Designing a small binder for ribosomal protein bL9

Our target is the large ribosomal subunit protein bL9 from an unclassified Candidatus Melainabacteria organism.

Target sequence: MPNVKVLLNEQIEKLGNVGEVVSVKPGYARNYLLPQNLAVIPTPGEIKRIQKKKELLEKQYQEERTKAEEIGKKLTEIGQIEIAAESGEAGKLFGSITAKDIAEKISDELGIPFERKQIILKKSLNELGEYDIKLKLHNEITAQIKLVIKKVE

Starting binder sequence: RDELIERFVELLRSAESADELESYLRAAVRDGVSDEVSDRYFRRRAARGLGPLPKDEQNAFAEVQSQ

Here is the predicted structure of the unmutated complex.
């Protein structure tokens, strides 16, 4: 049987992106792609519908990216954040500073929610000092900020 | 021929990893039965009401079934 053309409703990495018309084996389309709504028959109506879906998804992606870039600019302008912590001799903290503590501090500084999963931290910090902290702002966008842990007054 | 196709379908069903599944798919291509094997495999999944494959398995099939 010759290949058939289908319009992708979902991205399939080795096949194509949403809105692409691809050529596939008939059984694959009939028994998998079409029943699972991974693709549709490329009628004029379906092409128009999928194009609108693609445009909406692109707009949402661009809005999210723009927001992440704005946050990155604010982080660059701040340059660093400070957390005061109780410490003993030699700068050893009585407790530790966690990714959650850092996220809360950043949220307070930016006035927007920041989650602990956006903080790339291998282990809690237990000493005074300066640390470079990586932040996940968006898929493929990261930023870095300086964290200063200093002794509470 | 039909027995060969059935053996490949069972190998695909019983595969424990995407790498194992891909190796069976490539063997089916070498033996000239890939289209029939994939068609029968997906027909049976549809009959059982199964959903989409995991992404890595989906990619293995997409590579073979788009040629």
């Amino acid at each position: 049987m010759p290949n058939v053309k289908v319009l992708l409703n979902e991205q399939i990495e080795k096949l194509g992106n949403v809105g692409e018309v691809v050529s596939v084996k008939p059984g694959y389309a009939r028994n998998y792609l079409l029943p699972q709504n991974l693709a549709v028959i490329p009628t004029p109506g379906e092409i128009k519908r999928i194009q609108k879906k693609k445009e909406l998804l692109e707009k949402q992606y661009q809005e999210e990216r723009t927001k992440a870039e704005e946050i990155g600019k604010k982080l660059t302008e701040i340059g660093q954040i400070e957390i005061a912590a109780e410490s003993g001799e030699a700068g050893k903290l009585f407790g530790s500073i966690t990714a959650k503590d850092i996220a809360e501090k950043i949220s307070d500084e930016l006035g927007i929610p920041f989650e602990r999963k956006q903080i790339i931290l291998k282990k809690s910090l237990n000493e005074l000092g300066e640390y470079d902290i990586k932040l996940k702002l968006h898929n493929e966008i990261t930023a870095q900020i300086k964290l200063v842990i200093k002794k509470v007054e | 021929r039909d027995e060969l196709i059935e053996r490949f379908v069972e190998l695909l069903r019983s595969a424990e990893s995407a790498d194992e599944l891909e190796s069976y798919l490539r063997a089916a291509v070498r033996d000239g039965v890939s289209d029939e094997v994939s068609d029968r495999y997906f027909r049976r999944r549809a009959a059982r009401g199964l959903g989409p494959l995991p992404k890595d398995e989906q990619n293995a099939f997409a590579e073979v079934q788009s040629q």

Every structure and outcome here comes from a prediction model, so real binding may differ.

Our first step swaps binder arginine 43 to methionine and asparagine 59 to glutamine. The model cannot place the starting binder reliably, so neither old residue has known partners. By the score, the result is about level with the start. The placement remains uncertain, and we keep the original as the parent sequence, the best design so far.

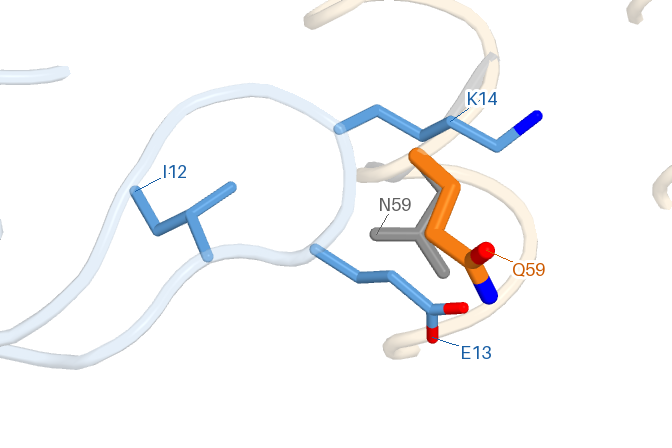
Asparagine 59 to glutamine near target Ile12, Glu13 and Lys14, with the old side chain gray, the new one orange and the target blue. In every panel, a dashed line is a polar contact in that particular model; some don't hold up in repeat predictions, and the text doesn't count them.

Next come phenylalanine 42 to isoleucine and asparagine 59 to isoleucine, in the binder's third and fourth helices, again without known partners. This pair is inferior by the score. There is still no dependable interface to explain why, and we drop both.

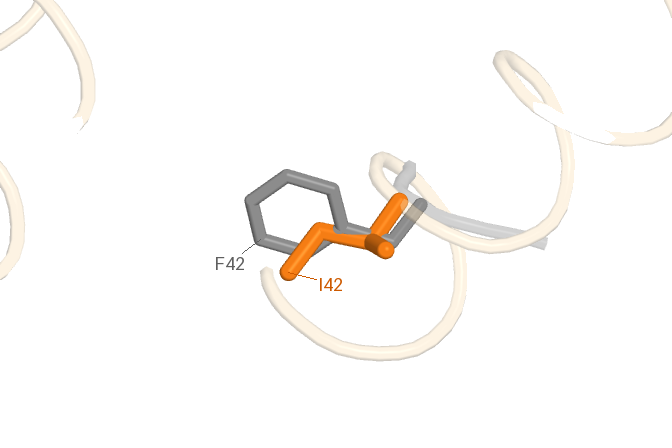
Phenylalanine 42 to isoleucine, with the old binder laid onto the new pose and no target residue near enough to draw.

Now we swap serine 38 to threonine, in the third helix, and proline 52 to arginine, in a loop. Their old contacts are likewise unknown. The design is superior by the score and becomes the parent sequence. An interface appears: Thr38 rests against target Tyr28, while Arg52 forms a salt bridge with target Glu10, hydrogen bonds to the backbone of Gln36 and lies against Gln36 and Leu38. Arginine's reach and hydrogen bond donors may help anchor the loop, though either swap could contribute.

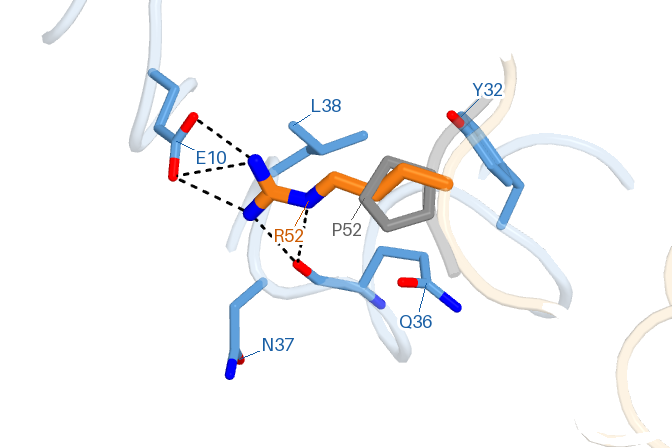
Proline 52 to arginine, with target Glu10, Tyr32, Gln36, Asn37 and Leu38.

In the fourth helix, we try glutamine 58 to glutamate and glutamine 65 to methionine. Gln58 touches and hydrogen bonds to target Tyr32. Gln65 lies against target Lys25 and Tyr28, with a backbone-to-backbone hydrogen bond to Lys25. The score rates this design far superior, and both swaps carry forward.

Glu58 keeps the Tyr32 bond and reaches target Ile12. Met65 retains the old partners, and its nonpolar chain may suit the Tyr28 ring better. Elsewhere, binder Val29 meets target Lys25, binder Asp39 meets target Asn31, and Arg52 trades its bond to the Gln36 backbone for one to the Gln11 backbone. Binder Thr38 and Phe42 leave Tyr28. We cannot divide the credit between the swaps.

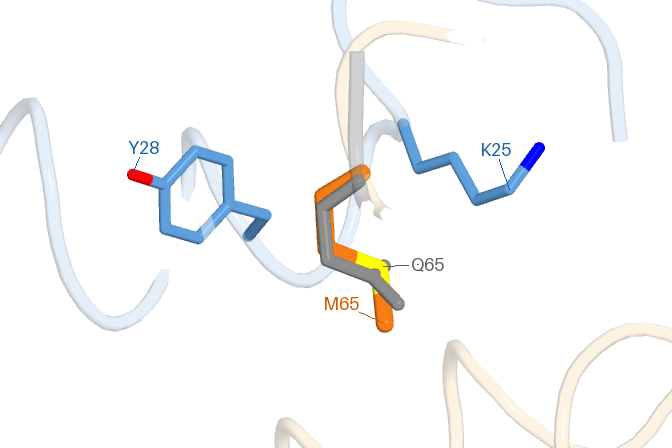
Glutamine 65 to methionine, beside target Lys25 and Tyr28.

The next step takes valine 29 to tyrosine and alanine 62 to tyrosine. Val29 sits against target Lys25, and Ala62 against target Lys14. The outcome is far inferior by the score, and the binder no longer has a reliable placement. A bulky ring may crowd either site, so the parent sequence stays.

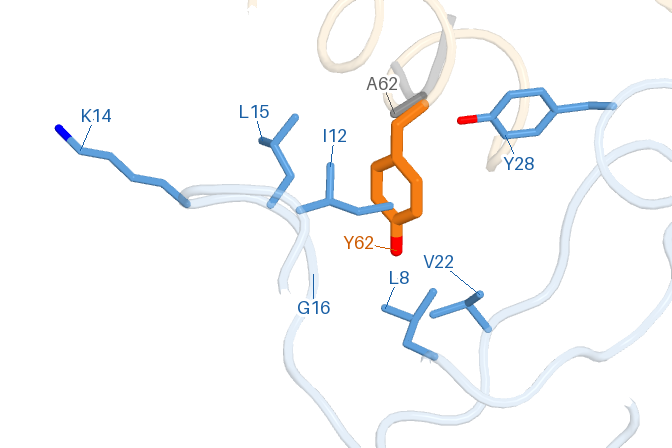
Alanine 62 to tyrosine, with nearby target residues including Ile12, Lys14, Leu15 and Tyr28.

Consider aspartate 35 to glutamate. Asp35, in the third helix, touches target Pro26 and Gly27 and hydrogen bonds to the Gly27 backbone. By the score, this swap is far inferior, and the model loses confidence in the pose. The charge is unchanged, which points to length: an extra carbon probably puts the acid group out of position at the start of this target helix.

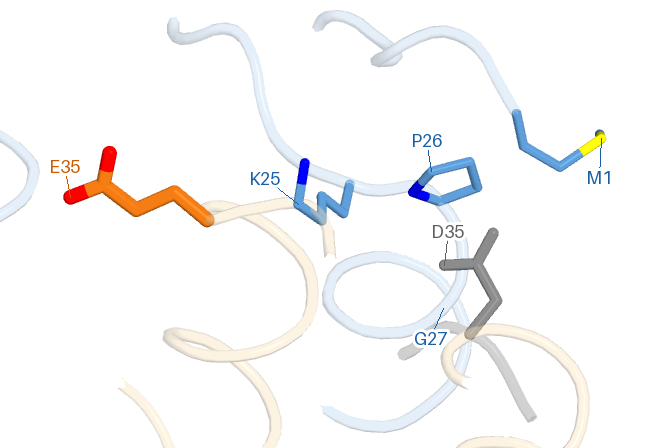
Aspartate 35 to glutamate, laid onto the earlier pose near target Met1, Lys25, Pro26 and Gly27.

We then pair phenylalanine 42 to tyrosine with glutamate 58 to methionine. Phe42 leans on target Asn31 and Tyr32, while Glu58 touches Ile12 and hydrogen bonds to Tyr32. Together the swaps prove far inferior by the score. Tyr42 adds target Tyr28 to its neighbors, but Met58 keeps only Ile12. Binder Asp35 also leaves Pro26, and Arg52 rearranges its bonds. Losing the hydrogen bond to Tyr32 is a plausible cost, although the new hydroxyl at 42 may matter too.

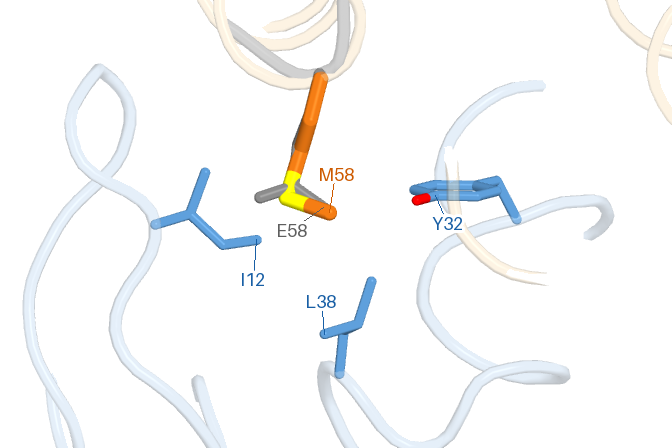
Glutamate 58 to methionine, with target Ile12, Tyr32 and Leu38.

Near the binder's end, we swap serine 66 to threonine. The serine only grazes target Asn3, Leu15, Ser23 and Val24. Threonine is inferior by the score. Yet Thr66 and binder Ala62 now both touch Leu15, and binder Glu63 gains a salt bridge to target Lys14. These added contacts do not explain the decline.

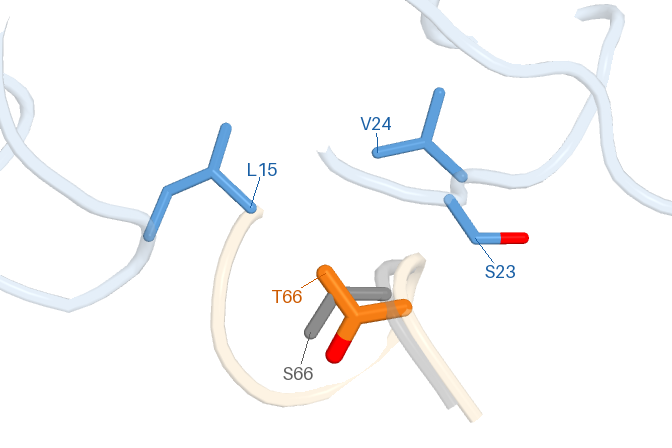
Serine 66 to threonine, near target Leu15, Ser23 and Val24.

Back in the third helix, we combine phenylalanine 42 to isoleucine with arginine 43 to glutamate. Phe42 contacts target Asn31 and Tyr32, and Arg43 just brushes Asn31. The score marks the pair inferior. Ile42 holds only Tyr32, and Glu43 has no lasting partner. Binder Asp39 loses its hydrogen bond to Asn31, and Asp35 leaves Pro26. A looser hold around Asn31 may be responsible, through either swap.

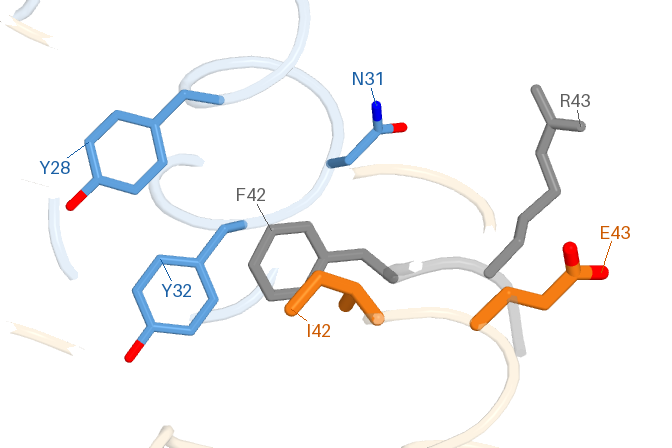
Phenylalanine 42 to isoleucine and arginine 43 to glutamate, with target Tyr28, Asn31 and Tyr32.

Our next swap is serine 66 to leucine, where the serine skims target Leu15 and its neighbors. This design comes out inferior by the score. Leu66 and binder Ala62 both meet Leu15, while the backbone of binder Gln67 loses its hydrogen bond to target Lys25. Perhaps the larger side chain shifts the binder's tail.

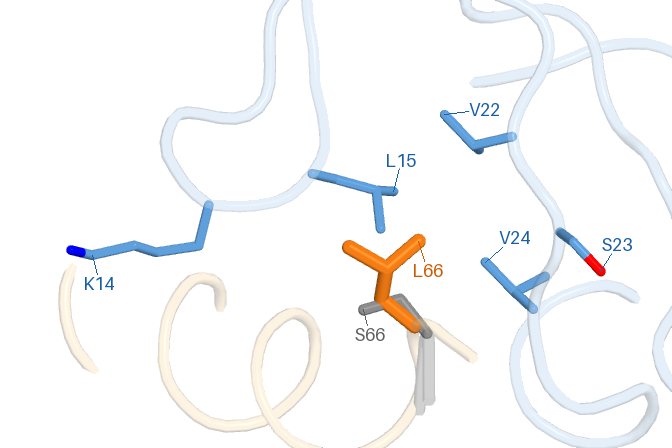
Serine 66 to leucine, near target Lys14, Leu15, Val22, Ser23 and Val24.

We turn to arginine 52 to tyrosine. Arg52 hydrogen bonds to the backbone of target Gln11, bonds through its own backbone to Gln36 and lies against Leu38. By the score, tyrosine is far inferior. It makes only glancing contact with target Tyr32 and Gln36, and the backbone of binder Leu53 loses its bond to Tyr32. This single swap suggests that the long, flexible arginine holds the surrounding loop in place.

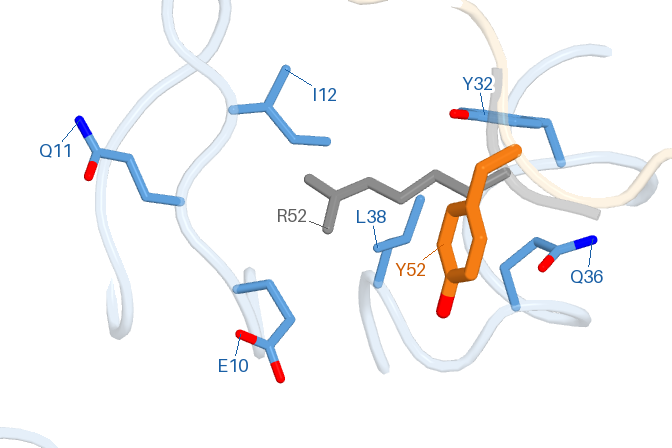
Arginine 52 to tyrosine, with target Glu10, Gln11, Ile12, Tyr32, Gln36 and Leu38.

Now take valine 29 to arginine with arginine 52 to proline. Val29 touches target Lys25, and Arg52 engages Gln11, Gln36 and Leu38. The combination is far inferior by the score, with no trustworthy pose. Proline lacks arginine's hydrogen bond donors, and Arg29 may be repelled by Lys25. Either could account for the loss.

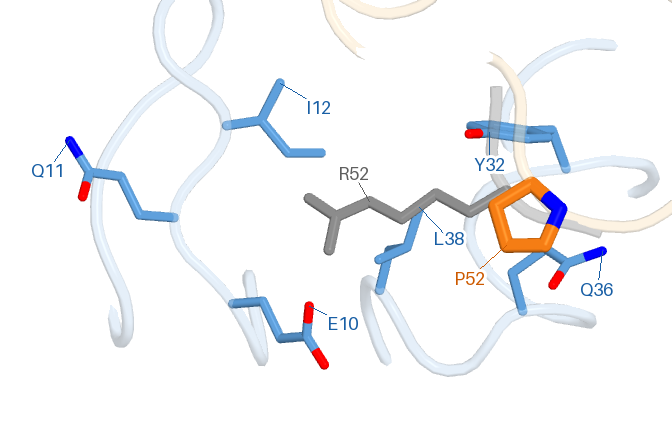
Arginine 52 to proline, with target Glu10, Gln11, Ile12, Tyr32, Gln36 and Leu38.

The following step is alanine 62 to arginine alone, replacing the methyl group that rests on target Lys14. The score finds it far inferior, and the placement becomes uncertain. Arginine probably needs more room than this site offers, and it brings a positive charge near a lysine.

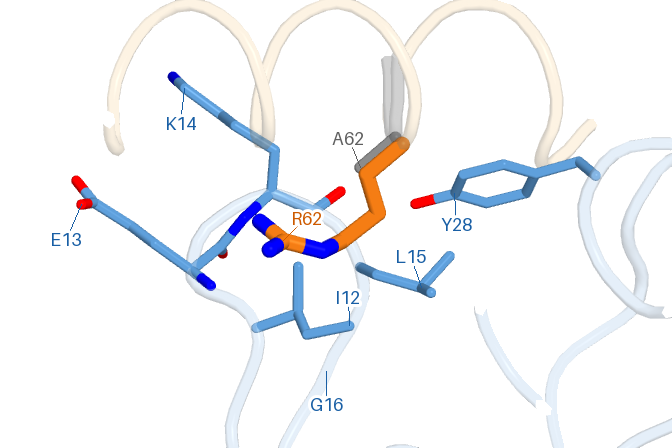
Alanine 62 to arginine, laid onto the earlier pose near target Ile12, Lys14, Leu15 and Tyr28.

Then come lysine 55 to asparagine and alanine 62 to glutamate. Lys55 forms a salt bridge with target Glu13, and Ala62 touches Lys14. This variant is far inferior by the score and cannot be placed with confidence. Giving up the salt bridge may hurt. Still, aromatic, positive and negative replacements at 62 have all accompanied a lost pose, which suggests a size limit there.

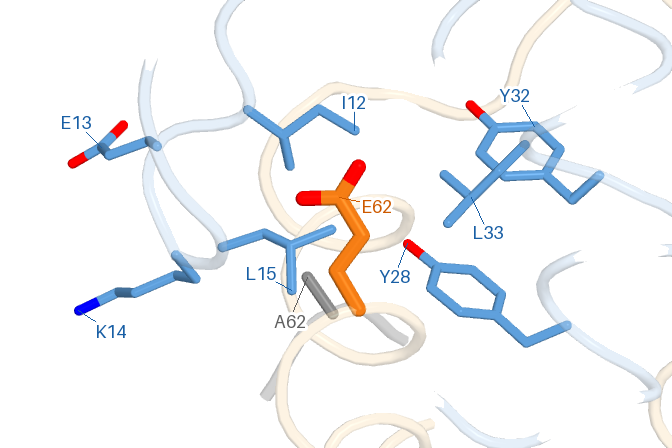
Alanine 62 to glutamate, laid onto the earlier pose near target Glu13, Lys14, Leu15 and Tyr28.

We try serine 66 to histidine, at the position that lightly touches target Asn3, Leu15, Ser23 and Val24. Histidine is inferior by the score. It rests on Leu15, binder Glu63 forms a salt bridge with target Lys14, and the Gln67 backbone trades its bond to target Lys25 for one to Ser23. Every replacement for Ser66 is larger and presses on Leu15, so smallness may be what counts here.

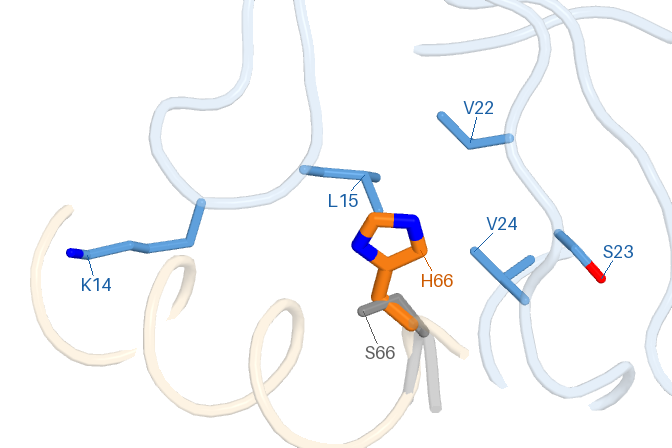
Serine 66 to histidine, near target Lys14, Leu15, Val22, Ser23 and Val24.

Next is aspartate 39 to threonine, in the third helix. Asp39 touches and hydrogen bonds to target Asn31. By the score the swap is superior, and it joins the parent sequence. Thr39 preserves both interactions, and binder Arg43 now hydrogen bonds to Asn31 too. Removing the negative charge one helical turn away may free that arginine to face the target.

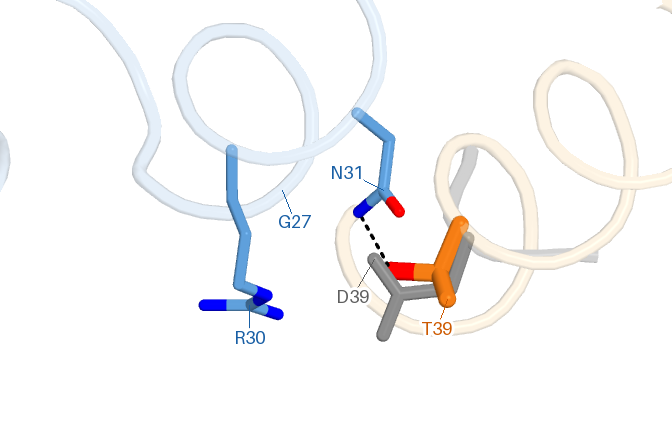
Aspartate 39 to threonine, with target Gly27, Arg30 and Asn31.

We also swap phenylalanine 42 to leucine, replacing the ring that lies against target Asn31 and Tyr32. The result is far inferior by the score. Leu42 keeps those partners, but the backbone of binder Arg52 loses its bond to target Gln36. The flat ring may fill this space better and thereby support the loop.

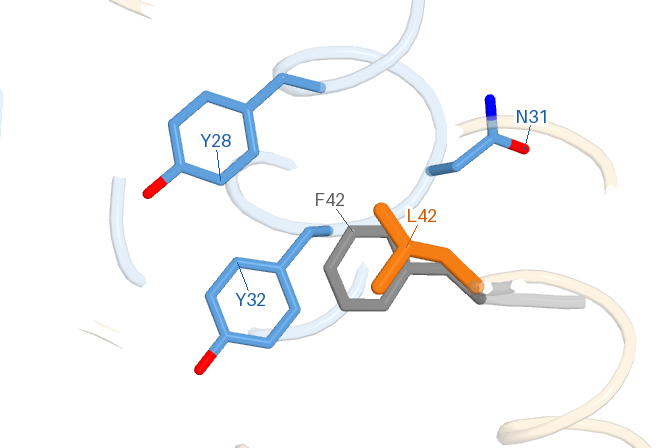
Phenylalanine 42 to leucine, with target Tyr28, Asn31 and Tyr32.

The best design overall therefore carries Thr38, Thr39, Arg52, Glu58 and Met65. It is far superior to the start by the score, with a confidently predicted interface.

Final binder sequence: RDELIERFVELLRSAESADELESYLRAAVRDGVSDEVTTRYFRRRAARGLGRLPKDEENAFAEVMSQ

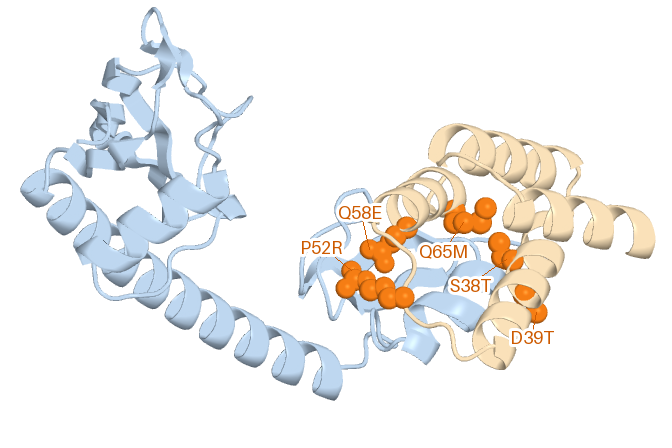
The final complex, with the target pale blue, the binder pale orange and side chains that differ from the start as orange spheres.

So what does this target want? Along its helix from Pro26 to Tyr32, the predictions favor a short acid at binder position 35 for the Gly27 backbone, threonine at 39 with arginine at 43 for Asn31, and phenylalanine at 42 against Asn31 and Tyr32. They favor arginine at 52, spanning target Gln11, Gln36 and Leu38, with binder Leu53 against Tyr32.

In the binder's fourth helix, the preferred design has Glu58 bonding to target Tyr32, Phe61 and Met65 against Tyr28, and Lys55 and Asn59 engaging Glu13. Val29 and the binder's tail hold target Lys25. Several of these residues are never varied alone, so their individual value is less certain.

The predictions argue against lengthening Asp35, replacing Phe42 or Arg52, and enlarging Ala62 or Ser66. Throughout, they favor side chains that fit the available space and preserve hydrogen bonds, even over larger ones that touch more of the target.